# Reading an Interface: A Minibinder for a CopG-Family Protein

## The target and its site

The target is a ribbon-helix-helix protein of the CopG family, from the Terrabacteria group; the chain shown may be one domain of it. Proteins of this fold are best known as small DNA-binding regulators.

Target sequence: MATMTIRMPDEDAELVRRFASFEGVTISAFARSAILEKIEDTHDLQALRQAIADDSGERFSIDEVLSELR

The site combines two surfaces. One is a helical stretch with acidic residues (Glu40, Asp41, Asp44) beside greasy ones (Leu45, Ala47, Leu48, Ala51, Ile52). The other runs from the loop residues Asp55, Glu58, Arg59, Phe60 and Ser61 into a second helix bearing Ile62, Asp63, Val65, Leu66, Glu68 and Leu69.

The binder is a minibinder of 91 residues. It is the first working design, and each candidate is compared with the working design of the moment.

Starting binder sequence: RVKVRISPEGTEIFALVLYPKSASPGEKARLLLEGLARVNAVVADRYGPLTEAQREGIRREATVQKANVSPSEKAFIIELSFETARRILRQ

In silico complex, binder last:
Amino acid sequence: MATMTIRMPDEDAELVRRFASFEGVTISAFARSAILEKIEDTHDLQALRQAIADDSGERFSIDEVLSELR
Amino acid sequence: RVKVRISPEGTEIFALVLYPKSASPGEKARLLLEGLARVNAVVADRYGPLTEAQREGIRREATVQKANVSPSEKAFIIELSFETARRILRQ
């Protein structure tokens, strides 16, 4: 178990409380979910960047790829 | 997992289909088809419901790039331009 402290302006903190309440979750659960989503999005952007860097120029149709997987 | 994005210029639809290198051929196929469905949904959201012929046109015209994205993950990247989508919708 780890504890993390986040400082923010009062108006932002109020928004967090209001939206956590609308979703029916604790503030901690709301924040954890948002942080994990940001991590996932960051990972996806890195994957896209790697794909651009690794691009062979080769392109396939949907059906070509499906036939390879069969 | 599957994520769909529109290019910064607003001209291209990309579906990023991420999977672990250990994924079965069936899971890869399922994810690829989920990616295609997400591209269809973006087109339908902008231009209205698609007919079966229009969905088949998108399937035929969309392109797939294969990528290694980390030591443990690979990706398919499905691309369709809105210009191509409009051409298909006029058929």

Every structure and every binding outcome described here is a computer prediction, not a laboratory measurement.

## Histidine in place of Ala62, methionine in place of Ile78

In the binder, Ala62 sits in a loop and only skims the target's Phe60, Ser61 and Ile62. Ile78, on strand 4, packs against the target's Ile62. With both mutations, the predicted affinity of the binder for the target falls, so neither is kept. His62 and Met78 both rest on Ile62, but binder Leu32 loses its contact there and Gln65 leaves Asp55. Histidine is much larger than alanine, so crowding is a possible cause.

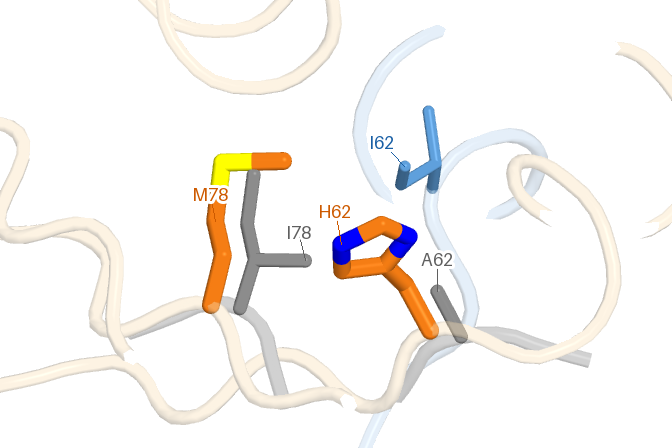
Histidine in place of Ala62 and methionine in place of Ile78, near target Ile62, with old side chains in gray, new ones in orange and target residues in blue. Only one of the repeated predictions is pictured each time, with dashes for its possible hydrogen bonds; the description keeps to bonds found in a majority of the models.

## Glutamine in place of Arg1, tyrosine in place of Val69

Arg1, on strand 1, forms salt bridges with the target's Glu40 and Asp44. Val69, on strand 3, packs against Ala47. In silico, the double variant's affinity is on par with that of the working design, which stays as it was. Gln1 has no lasting contact and Tyr69 only grazes Asp44. Binder Leu16 shifts from Asp44 to Leu48, while Gln65 gains Ile52 but loses Asp55 and its hydrogen bond to the backbone of Ala51. These gains and losses may offset one another.

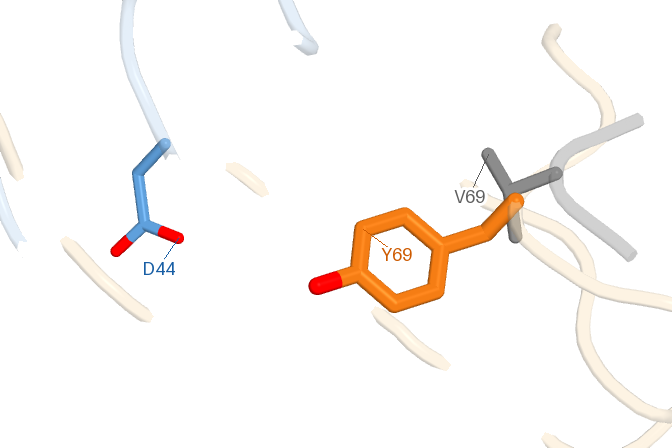
Tyrosine in place of Val69, near target Asp44, with the old binder laid onto the new pose.

## Glutamine in place of Lys3, methionine in place of Phe76

Lys3, on strand 1, forms salt bridges with the target's Glu40, Asp41 and Asp44. Phe76, on strand 4, packs against Val65. For this binder, the pair of mutations is predicted to be binding-neutral, and the working design is unchanged. Gln3 hydrogen-bonds to Asp41 and packs on Asp44; Met76 keeps only a faint contact with Val65. Glutamine has no charge but is still polar, which may explain why acidic neighbors tolerate it.

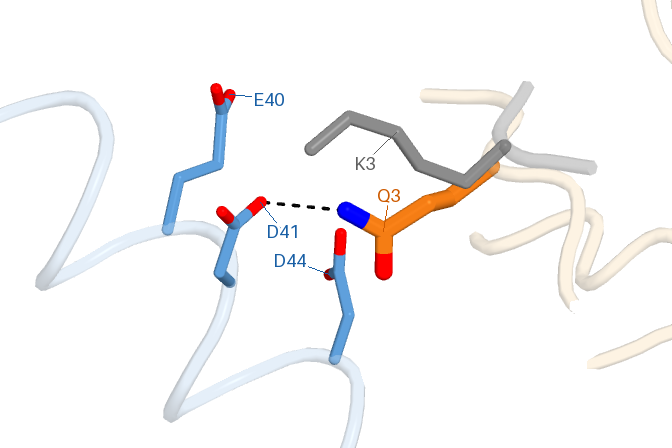
Glutamine in place of Lys3, beside target Glu40, Asp41 and Asp44.

## Proline in place of Arg59, leucine in place of Ala62

The binder's Arg59, on helix 2, packs against the target's Ile62 and forms a salt bridge with Asp63. Ala62 makes its usual light contacts with Phe60, Ser61 and Ile62. It is this proline-leucine pair that is being evaluated, and the resulting binder is predicted to be looser than the working design, which stands. The model places neither new side chain reliably, so there are no contacts to interpret. Proline often sits badly in a helix, which may contribute.

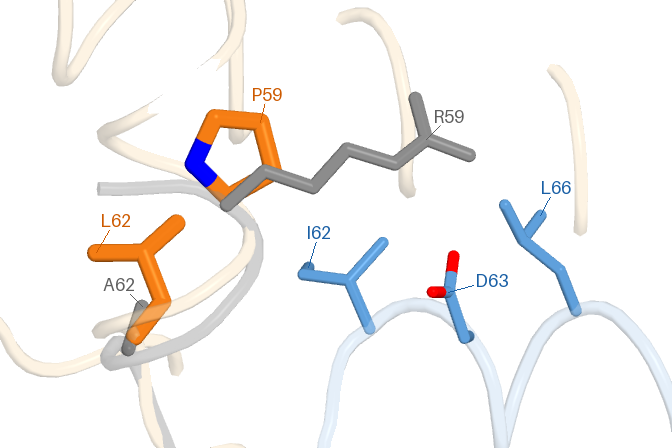
Proline in place of Arg59 and leucine in place of Ala62, near target Ile62, Asp63 and Leu66.

## Lysine in place of Leu16, tyrosine in place of Val64

Leu16, on strand 2, packs against the target's Asp44. Val64, on strand 3, packs among Phe60, Ile62 and Val65, and its backbone hydrogen-bonds with the backbone of Phe60. With lysine and tyrosine here, the binder is expected to bind far less tightly, and both mutations are dropped. Neither new residue has a trustworthy position. Tyrosine is much bulkier than valine and may not fit among those neighbors, though the two changes are not separated.

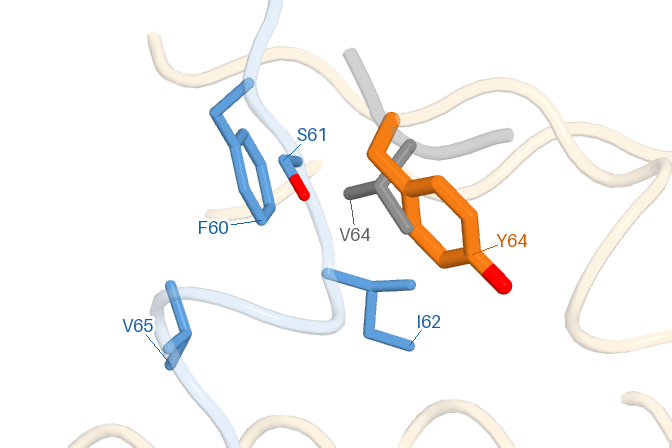
Tyrosine in place of Val64, near target Phe60, Ser61, Ile62 and Val65.

## Tyrosine in place of Pro25, lysine in place of Ala62

Pro25, on helix 1, packs against the target's Leu69, and Ala62 again offers only its light touch near Ile62. For binding to the target, this pair is predicted to be strongly detrimental, and the working design remains as before. The model commits to no position for either side chain. Both are larger than the residues they replace, so crowding is a reasonable suspicion, but no more than that.

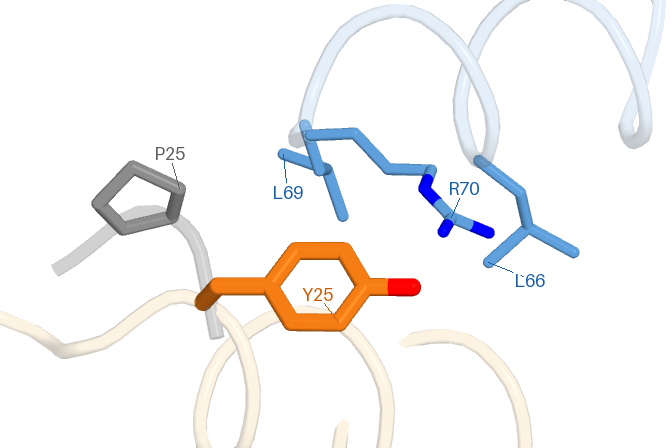
Tyrosine in place of Pro25, near target Leu66, Leu69 and Arg70.

## Tyrosine in place of Arg1, tyrosine in place of Thr63

Arg1 bridges to the target's Glu40 and Asp44; Thr63, on strand 3, packs against the target's Arg59. With the two tyrosines, the predicted affinity falls, and neither is carried forward. Tyr1 still packs on and hydrogen-bonds to both acids, and Tyr63 still covers Arg59. However, Gln65 loses its contacts with Ala51, Asp55 and Arg59. The missing charge at position 1 is a poor explanation, since glutamine there also lacks it in a candidate that holds level.

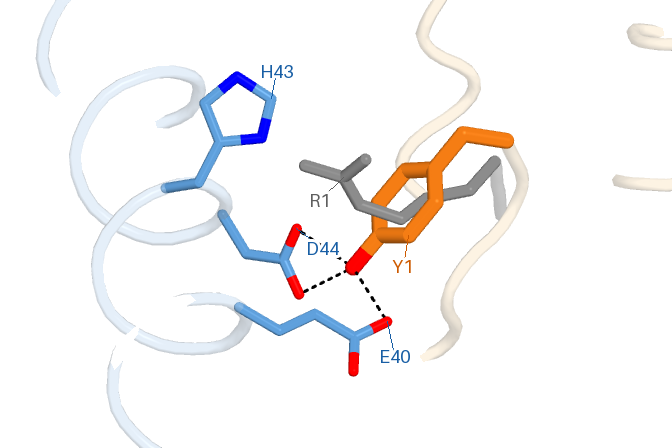
Tyrosine in place of Arg1, beside target Glu40, His43 and Asp44.

## Tyrosine in place of Arg5, isoleucine in place of Ala67

Arg5, on strand 1, forms a salt bridge with the target's Asp41, and Ala67, on strand 3, packs against Ala51. In silico, this variant's affinity matches that of the working design, which is retained. Tyr5 packs on Leu45 and Leu48, and Ile67 reaches both Ala47 and Ala51. Binder Phe14 gains Leu48 and Ile52, Glu79 gains a salt bridge with target Arg59, and Gln65 leaves Asp55. The new greasy contact at position 5 may roughly repay the lost charge pair.

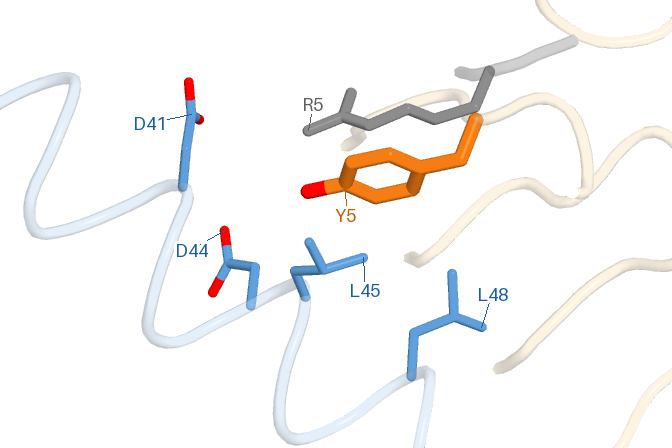
Tyrosine in place of Arg5, near target Asp41, Asp44, Leu45 and Leu48.

## Isoleucine in place of Leu18, aspartate in place of Glu83

Leu18, on strand 2, packs against the target's Ala47; Glu83, on helix 3, has no steady contact with the target. For this binder, the two mutations together are predicted to make no difference to binding, and the working design stays. Ile18 packs on Asp44 instead, and Asp83 remains clear of the target. Phe14 gains Leu48 as Gln65 loses Asp55. Both swaps are conservative, preserving greasiness in one case and charge in the other, which fits a level result.

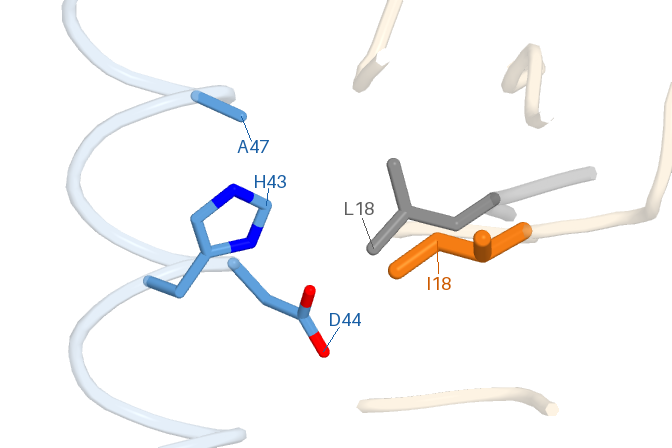
Isoleucine in place of Leu18, near target His43, Asp44 and Ala47.

## Asparagine in place of Lys3, isoleucine in place of Thr63

Lys3 bridges to the target's Glu40, Asp41 and Asp44, while Thr63 packs against Arg59. It is the asparagine-isoleucine pair that is being evaluated, and the resulting binder is predicted to be as tight as the working design, which is not replaced. Asn3 hydrogen-bonds to Asp44 and packs on it; Ile63 still packs on Arg59. Gln65 loses Asp55 and its bond to the Ala51 backbone. As with glutamine, a polar side chain at position 3 may partly stand in for lysine.

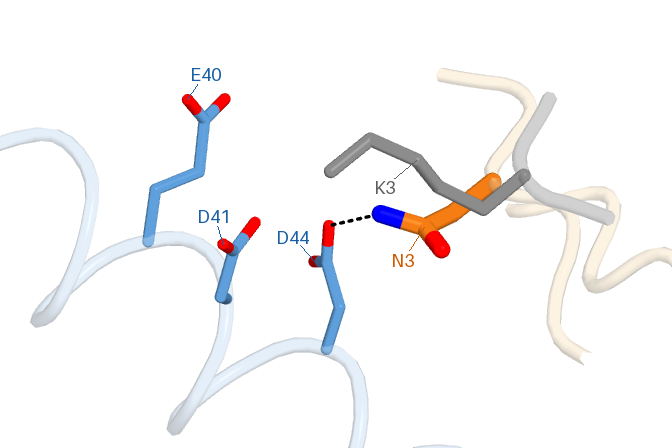
Asparagine in place of Lys3, beside target Glu40, Asp41 and Asp44.

## Isoleucine in place of Leu36, histidine in place of Arg59

Leu36, on helix 1, packs against the target's Ile62. Arg59 packs there too and forms a salt bridge with Asp63. With isoleucine and histidine, the binder is expected to bind just as tightly, and the working design is kept. Ile36 still packs on Ile62, as does His59, which also hydrogen-bonds to Asp63. Both residues hold on to their old partners, which probably accounts for the level result.

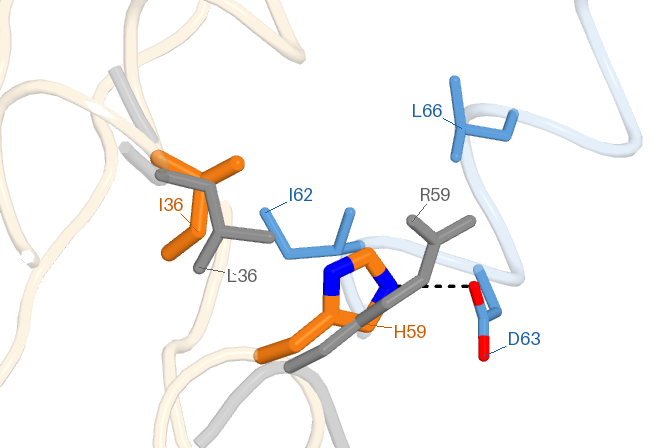
Isoleucine in place of Leu36 and histidine in place of Arg59, near target Ile62, Asp63 and Leu66.

## Methionine in place of Arg1, methionine in place of Leu16

Arg1 holds the target's Glu40 and Asp44, and Leu16 packs on Asp44. For binding to the target, the two methionines are predicted to be neutral, and neither is adopted. Met1 makes no steady contact, while Met16 moves to Leu48. Pro8 gains Leu45, Phe14 gains Leu48, and Thr63 hydrogen-bonds to Arg59. Against this, Lys3 loses its bridge to Asp41, and Gln65 loses Ala51 and Asp55. Greasy contacts may be compensating for lost polar ones.

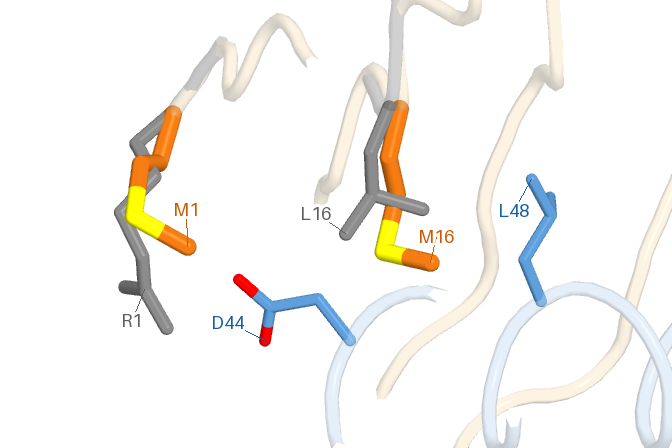
Methionine in place of Arg1 and of Leu16, near target Asp44 and Leu48, with the old binder laid onto the new pose.

## Tyrosine in place of Arg5, methionine in place of Gln65

Arg5 bridges to the target's Asp41. Gln65, on strand 3, hydrogen-bonds to the backbone of Ala51 and packs on Asp55 and Arg59. With these mutations, the predicted affinity rises, and both enter the working design. Tyr5 packs on Leu45 and Leu48 and hydrogen-bonds to the backbone of Leu45; Met65 keeps only Arg59. Phe14 gains Leu48 and Ile52, though Ala67 and Val69 lose their alanine contacts. Tyrosine's aromatic ring suits the leucines, but the credit cannot be divided.

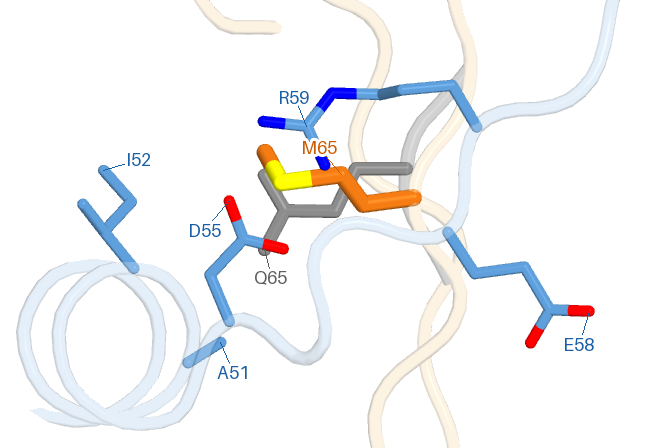
Methionine in place of Gln65, near target Ala51, Ile52, Asp55, Glu58 and Arg59.

## Glutamate in place of Arg59, arginine in place of Glu79

The binder's Arg59 packs on the target's Ile62 and bridges to Asp63. Glu79, on strand 4, bridges to the target's own Arg59. In silico, the charge-swapped variant's affinity improves over the working design, and both mutations are carried forward. Glu59 still packs on Ile62, Met65 gains Asp55 and Val69 regains Ala47. Yet Arg79 now lies close to a like charge, target Arg59. The listed contacts do not explain the gain.

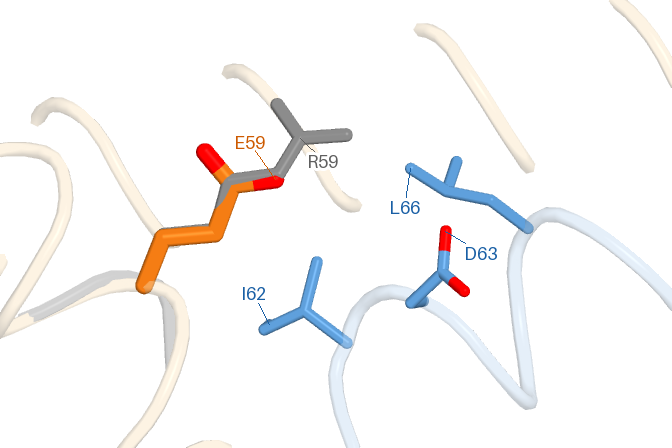
Glutamate in place of Arg59, near target Ile62, Asp63 and Leu66.

## Aspartate in place of Glu59, lysine in place of Ile77

Glu59 packs on the target's Ile62, and Ile77, on strand 4, packs on Leu48. For this binder, the pair is predicted to hinder binding severely, and the working design keeps Glu59 and Ile77. Asp59 hardly reaches Ile62, and Lys77 has only slight contact with Ala51 and Ile52. Leu16 and Leu18 gain contacts, but Lys3 loses Asp41, Tyr5 loses Leu45 and Phe14 loses Leu48. A charged lysine is probably a poor match for this greasy patch.

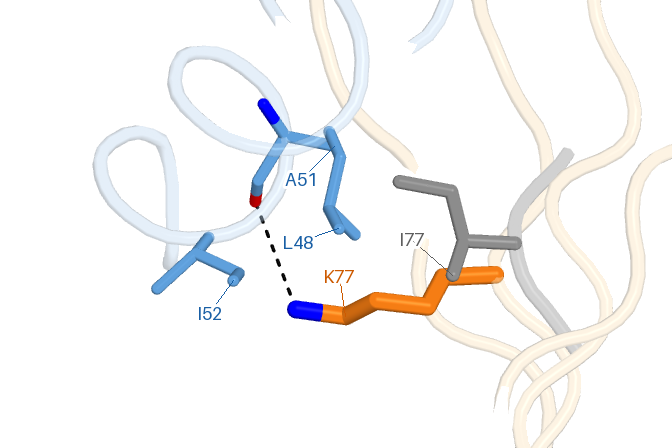
Lysine in place of Ile77, near target Leu48, Ala51 and Ile52.

## Asparagine in place of Tyr5, isoleucine in place of Leu32

Tyr5 packs on the target's Leu45 and Leu48; Leu32, on helix 1, packs on Ile62, Val65 and Leu66. It is this pair that is being evaluated, and the resulting binder is predicted to be as tight as the working design, which carries on unchanged. Asn5 keeps Leu48 but not Leu45, and Ile32 keeps all three partners, while Phe76 loses Leu69. Isoleucine is as greasy as leucine, which probably explains its easy acceptance.

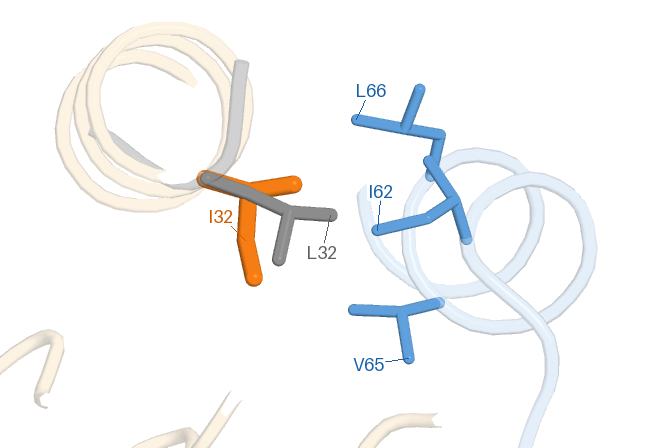
Isoleucine in place of Leu32, near target Ile62, Val65 and Leu66.

## Leucine in place of Phe14, glutamine in place of Met65

Phe14, on strand 2, packs on the target's Leu48 and Ile52, and Met65 packs on Asp55 and Arg59. With leucine and glutamine, the binder is expected to bind more tightly, and both mutations are adopted. Leu14 has only faint contact with Leu48 and Ile52. Gln65 restores the hydrogen bond to the Ala51 backbone and packs on Asp55, while Arg1 gains Asp44, Thr63 gains Arg59 and Ala67 gains Ala51. Glutamine's polarity may help here, but leucine's share is unknown.

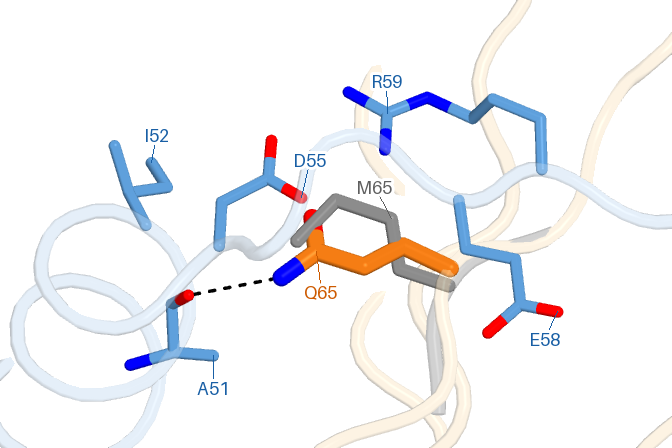
Glutamine in place of Met65, near target Ala51, Ile52, Asp55, Glu58 and Arg59.

## The final design

This last candidate is the overall best, with a predicted affinity far above the starting design's. It differs from the start by tyrosine at 5, leucine at 14, glutamate at 59 and arginine at 79; position 65 is glutamine again.

Final binder sequence: RVKVYISPEGTEILALVLYPKSASPGEKARLLLEGLARVNAVVADRYGPLTEAQREGIEREATVQKANVSPSEKAFIIRLSFETARRILRQ

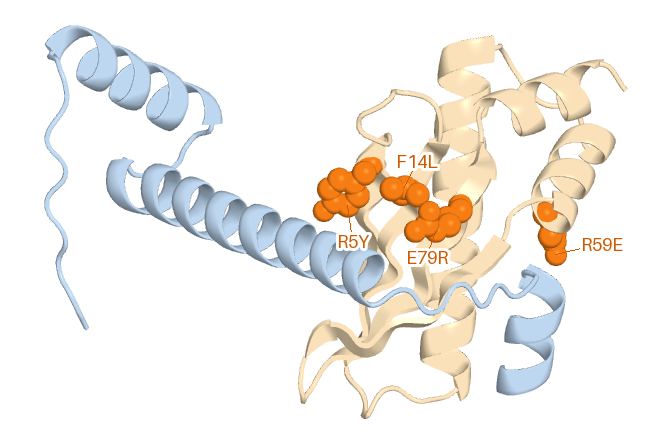
The whole final complex, with the target in pale blue, the binder in pale orange and the side chains that differ from the start as orange spheres.

## What this target wants from a binder

The predictions favor a greasy core. Binder Leu32, Leu33, Leu36, Val64, Phe76 and Ile78 gather around target Ile62, Val65, Leu66 and Leu69, while Ile77 covers Leu48 and Ala51. Isoleucine is tolerated at 32 and 36. Lysine at 77 and tyrosine at 64 are best avoided, though each was modelled alongside another mutation.

Toward Glu40, Asp41 and Asp44, basic residues at positions 1 and 3 are a natural match, but not a strict need: glutamine or methionine at 1, and glutamine or asparagine at 3, appear in candidates that hold level. At position 5, tyrosine belongs to the final design, yet asparagine does as well in company with isoleucine at 32.

Position 65 favors glutamine in the final setting, where it reaches the Ala51 backbone, although methionine also appears in an improved candidate. At 59, glutamate is favored together with arginine at 79, for reasons the contacts leave open. Histidine is tolerated there, while proline and aspartate appear only in weaker candidates.

Small Ala62 is the cautious choice, since histidine, leucine and lysine all coincide with predicted losses, never in isolation. Pro25 is likewise best left alone. Lys28, Leu33, Lys66 and Glu73 also touch the target but were never varied, so their importance remains an open question.